Scientist: How does a nanobody grip a site where exposed hydrophobic side chains, on helix and strand alike, sit among charged ones? The target is an Amphi-Trp domain-containing protein from a SAR202 cluster bacterium.

Target: MNTSDSNEKSKVDSEFQKYSLVGSPFKDQLKELDRLIEKTKSGTNIQIETDQENLIAIAPMKAMQGKLKCSISKSETNNWLLKLKIN

Starting nanobody: QVQLQESGGGLVQAGGSLRLSCAAAGRTGSIKAMGWFRQAPGKEREFVGTMLRRNGSTYYADSVKGRFIISRDNAKNTVYLQMNSLKPEDTAVYYCAALRIPAPTGEIYIYWGQGTQVTVSS

Colleague: Numbering is sequential along each chain. All structures and outcomes here are computed rather than measured, with each effect resting on a score for the predicted interface. Initially, the binder's framework and CDR3 cover the target's helical P60, M61 and M64, while CDR3 also reaches the strand around I72. Each mutant is compared with the template, the best design so far.

Scientist: What do M34V in CDR1 and I110F in CDR3 do?

Colleague: This mutant is superior by the score and becomes the template. Position 34 only grazes target M61 either way. F110 keeps isoleucine's contacts with target P60 and M64 and adds M61, which binder F47 and T50 now also meet. An aromatic ring plausibly suits the flexible methionines, though neither replacement is tested alone.

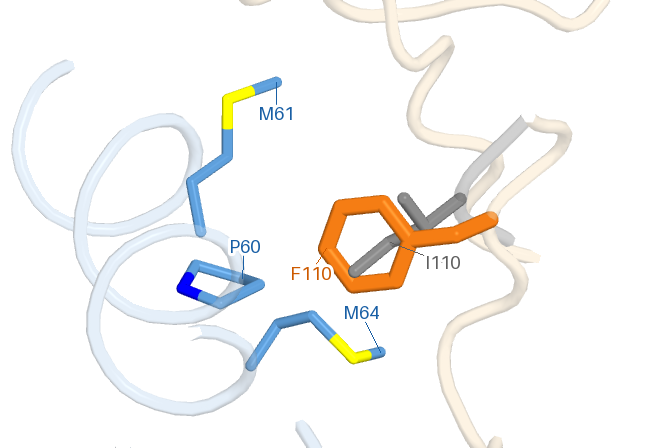
I110F beside target P60, M61 and M64, with the old side chain gray, the new one orange and target residues blue. Each close-up shows one of several predicted models, with close polar atoms joined by dashes; the text follows the consensus of the predictions, so the two can differ.

Scientist: And A33R in CDR1?

Colleague: It is far inferior by the score. The alanine lightly touches target A57 and M61, and with arginine no reliable pose emerges. A long, charged side chain probably cannot fit against this helix.

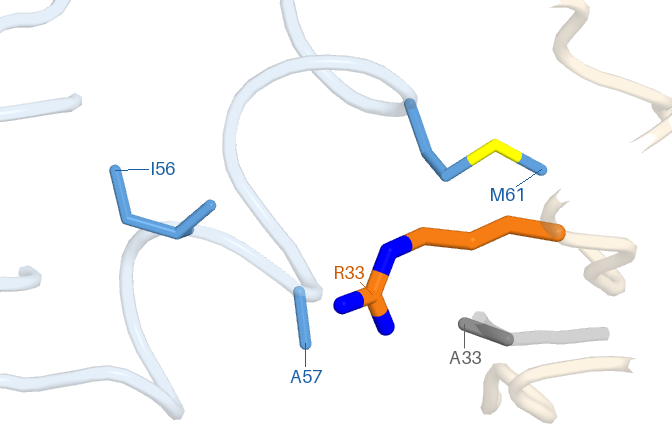
A33R with target I56, A57 and M61.

Scientist: What about Y59M in CDR2 with F110M?

Colleague: By the score, that pair is far inferior. Y59 lies against target F26, N54 and I58 and hydrogen-bonds to N54, while F110 covers P60, M61 and M64. With both rings gone, the binder's placement is uncertain, and either loss could be responsible.

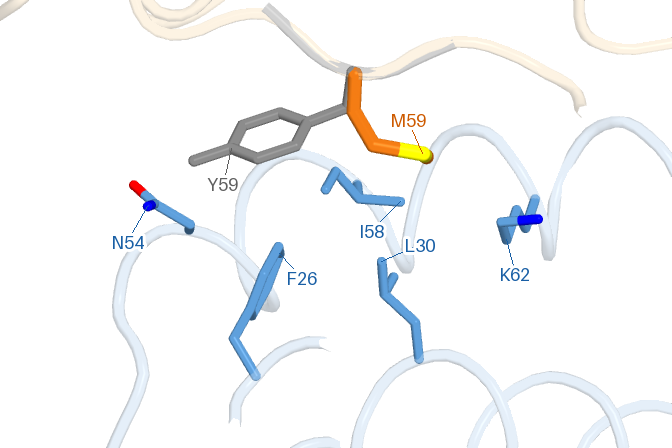
Y59M laid onto the earlier design's pose, with target F26, L30, N54, I58 and K62.

Scientist: How does G106Y in CDR3 fare?

Colleague: It is superior by the score and carries forward. Glycine's backbone hydrogen bond to target I72 gives way to tyrosine packing against I72, K74 and W80, so the ring likely helps by covering the strands' nonpolar surface. Elsewhere, binder K32 gains a salt bridge to E53, F37 meets M64 and I101 meets I56, while binder T50 and T105 lose their contacts.

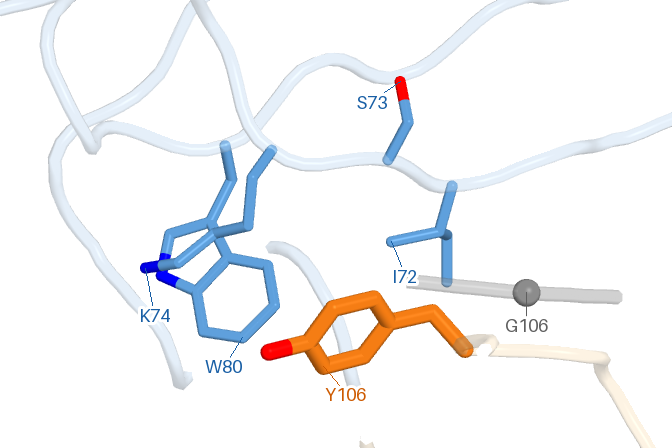
G106Y with target I72, S73, K74 and W80, the old binder laid onto the new pose.

Scientist: Does R54S in CDR2 change anything?

Colleague: The score is essentially unchanged, so the template stays. A salt bridge to target E53 is traded for a hydrogen bond to target N54, suggesting that this charge pair is dispensable.

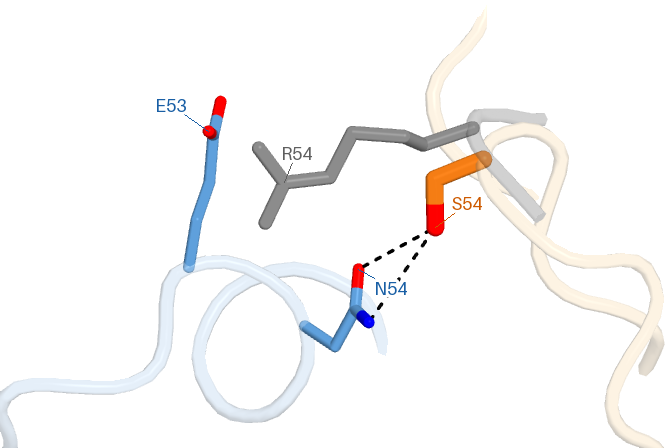
R54S with target E53 and N54.

Scientist: What happens with L99R in CDR3?

Colleague: The mutant is far inferior by the score. Leucine rests on target A57 and P60, whereas arginine leaves the model without a dependable pose. Its long, positive side chain may be hard to accommodate on that nonpolar patch.

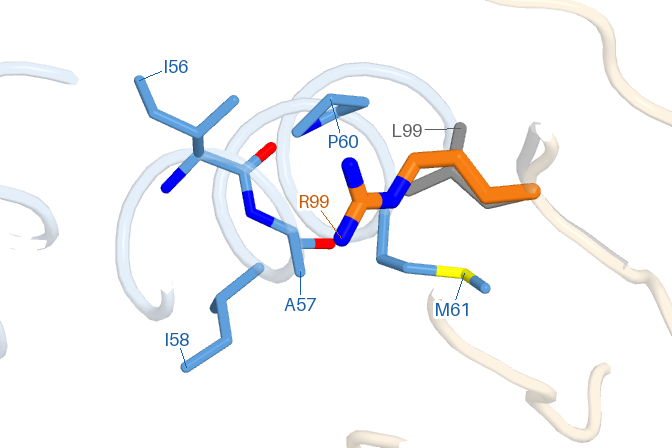
L99R laid onto the earlier design's pose, with target I56, A57, I58, P60 and M61.

Scientist: And L52V in CDR2 together with Y106W?

Colleague: They score about level with the template and are not kept. Position 52 shifts from target N54 and I58 to A57 and I58, and tryptophan covers the same I72, K74 and W80 as tyrosine. Binder K32 and A33 gain packing on A57, and T50 on M61, without net benefit. Either ring seems acceptable at 106.

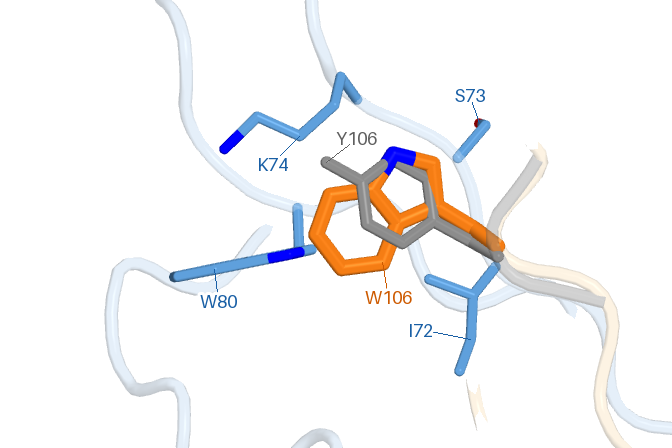
Y106W with target I72, S73, K74 and W80.

Scientist: What about L99E with I108P, both in CDR3?

Colleague: The pair is neither superior nor inferior by the score, and the template stands. Glutamate keeps target A57 and exchanges P60 for M61. Proline holds P60 and I72 but loses C70, while binder T50 regains M61. Position 99 can evidently take a charge in this pairing, so arginine's trouble may be its length or sign.

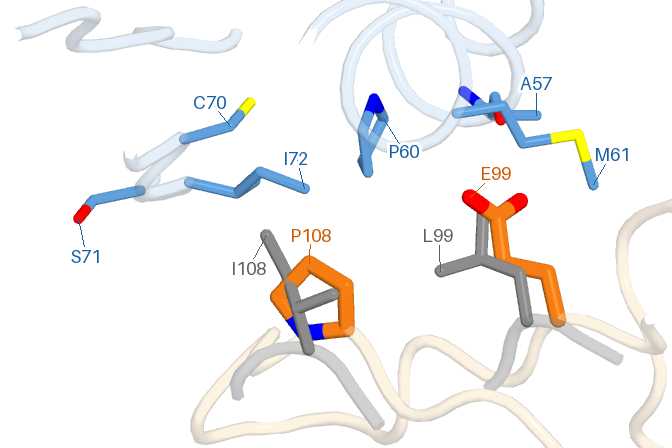
I108P and L99E with target A57, P60, M61, C70, S71 and I72.

Scientist: How do I101K and I108Y in CDR3 compare?

Colleague: They are far inferior by the score. Both isoleucines bridge the target's helix and strand, I101 touching I56 and I72, and I108 touching P60, C70 and I72. The mutant has no convincing pose. Buried charge, excess bulk or both could explain it.

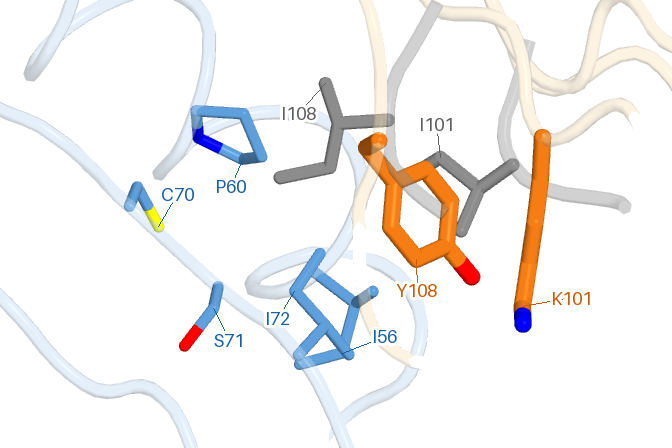
I108Y and I101K with target I56, P60, C70, S71 and I72.

Scientist: And N55A in CDR2 with I101G?

Colleague: Again the score marks the mutant as far inferior, and its pose is unresolved. Binder N55 only brushes target N54, whereas glycine at 101 removes the side chain covering I56 and I72 and may loosen the loop. That makes I101G the likelier cause, though it is not isolated.

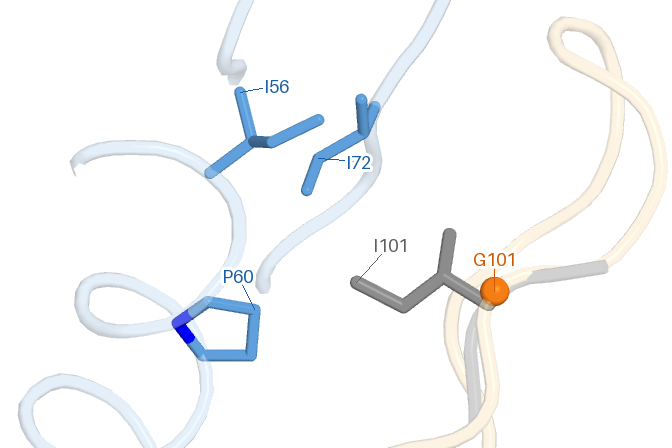
I101G with target I56, P60 and I72.

Scientist: What does A33G do?

Colleague: It makes no real difference to the score and is not adopted. The faint touch on target A57 disappears, the one on M61 remains, and binder T50 picks up M61. Alanine's methyl group apparently contributes little.

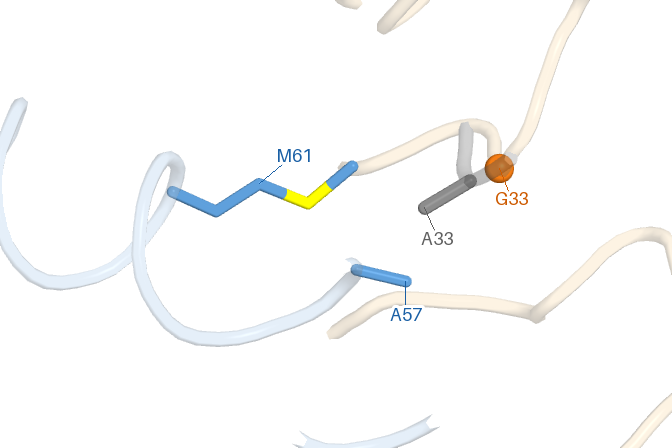
A33G with target A57 and M61.

Scientist: How about Y59R?

Colleague: That replacement is inferior by the score. In this template, tyrosine packs against target F26, L30 and I58, which arginine only skims. A charged tip is probably a poor match for this hydrophobic cluster.

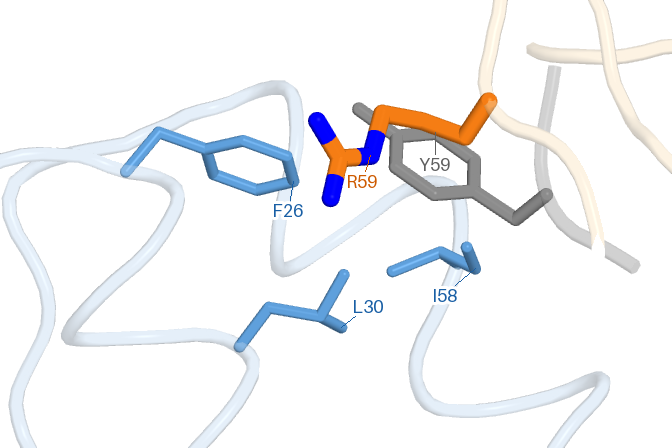
Y59R with target F26, L30 and I58.

Scientist: And R54Q?

Colleague: Mutant and template are comparable by the score, so the arginine stays. Glutamine gives up the salt bridge and only grazes target E53 and N54. As with serine, losing the bridge seems to cost little.

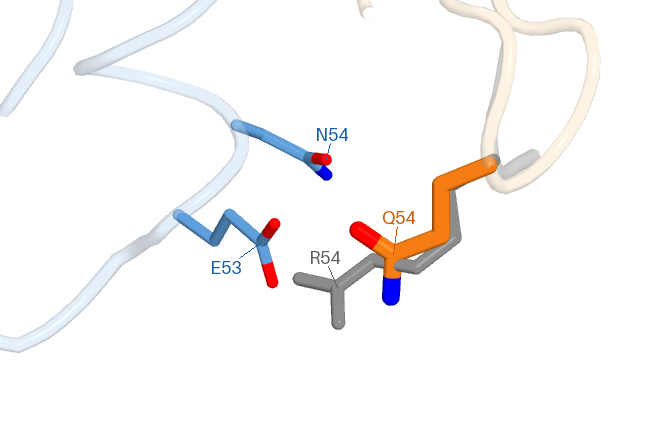
R54Q with target E53 and N54.

Scientist: What does I108R do?

Colleague: By the score, it is far inferior. Arginine still touches target C70 and hydrogen-bonds to its backbone, but loses P60 and I72. One polar bond apparently cannot replace nonpolar packing between helix and strand.

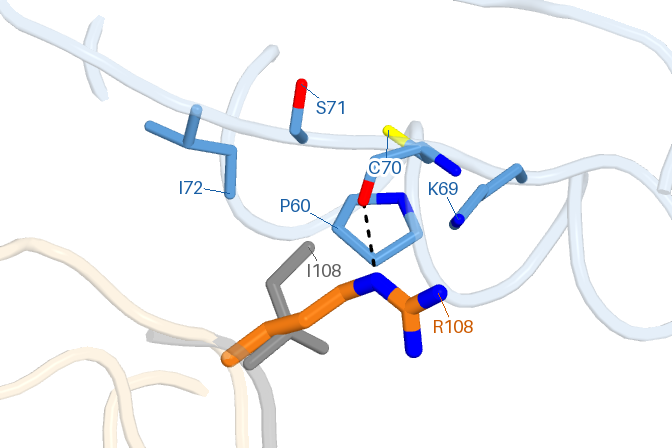
I108R with target P60, K69, C70, S71 and I72.

Scientist: What about G35R in CDR1?

Colleague: This mutant is far inferior by the score. Glycine sits just in reach of target M61, and with arginine the complex cannot be placed reliably. There is probably no room for so large a side chain.

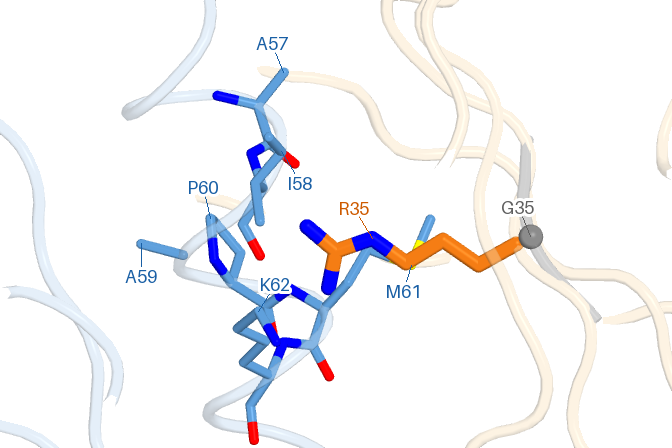
G35R laid onto the earlier design's pose, with target A57, I58, A59, P60, M61 and K62.

Scientist: How does Y59V fare with R100E in CDR3?

Colleague: The pair is superior by the score and forms the new template. Valine retains target L30 and I58 but loses F26, so a ring seems unnecessary here. Position 100 has no persistent target contact before or after. The contacts do not explain the gain, and neither replacement can be credited alone.

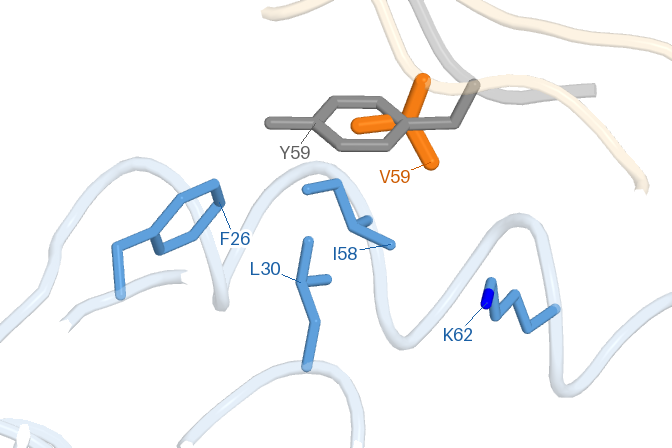
Y59V with target F26, L30, I58 and K62.

Scientist: And A33S?

Colleague: The score rates it superior, and it is kept. Where alanine only brushed the helix, serine packs on target A57 and hydrogen-bonds to its backbone, and binder K32 also settles against A57. Serine seems small enough to fit, unlike arginine, while offering a hydroxyl that alanine and glycine lack.

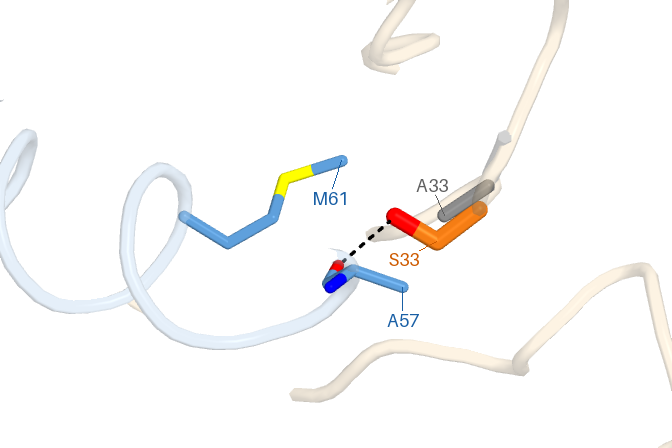
A33S with target A57 and M61.

Scientist: Which design is best overall?

Colleague: The one carrying A33S, M34V, Y59V, R100E, G106Y and I110F. It is far superior to the start by the score, with a confidently predicted interface, though whether it really binds is unknown.

Final nanobody: QVQLQESGGGLVQAGGSLRLSCAAAGRTGSIKSVGWFRQAPGKEREFVGTMLRRNGSTVYADSVKGRFIISRDNAKNTVYLQMNSLKPEDTAVYYCAALEIPAPTYEIYFYWGQGTQVTVSS

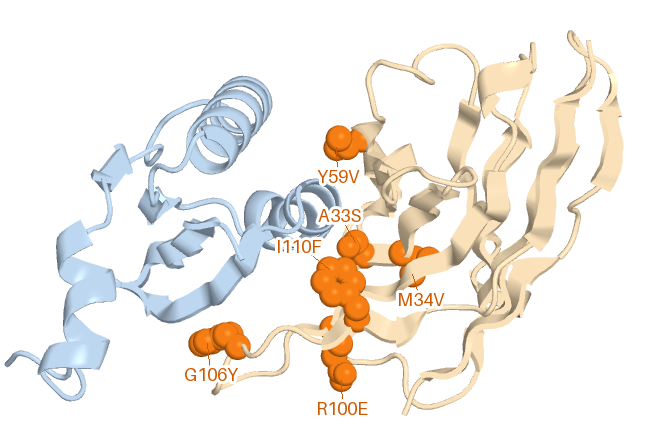
The final complex, with the target pale blue, the binder pale orange and side chains that differ from the start as orange spheres.

Scientist: What does this target want from a binder?

Colleague: The predictions favor continuous nonpolar cover across helix and strands. Binder F37, F47, L99, F110 and W112 share the target's P60, M61 and M64. Compact hydrophobic side chains at binder 101 and 108 link the helix to target I72, an aromatic at 106 covers I72, K74 and W80, and valine at 59 suits L30 and I58. Small residues are favored at binder 33 and 35, particularly serine at 33, with its hydrogen bond to the backbone of target A57.

Salt bridges from binder K32 to target E53 and binder E44 to target K67 flank this surface, although neither is tested directly, and binder 54 accepts several polar residues. The predictions disfavor arginine at binder 33, 35, 59, 99 and 108 and, less certainly because the replacements come in pairs, giving up the isoleucine at 101 or the ring at 110.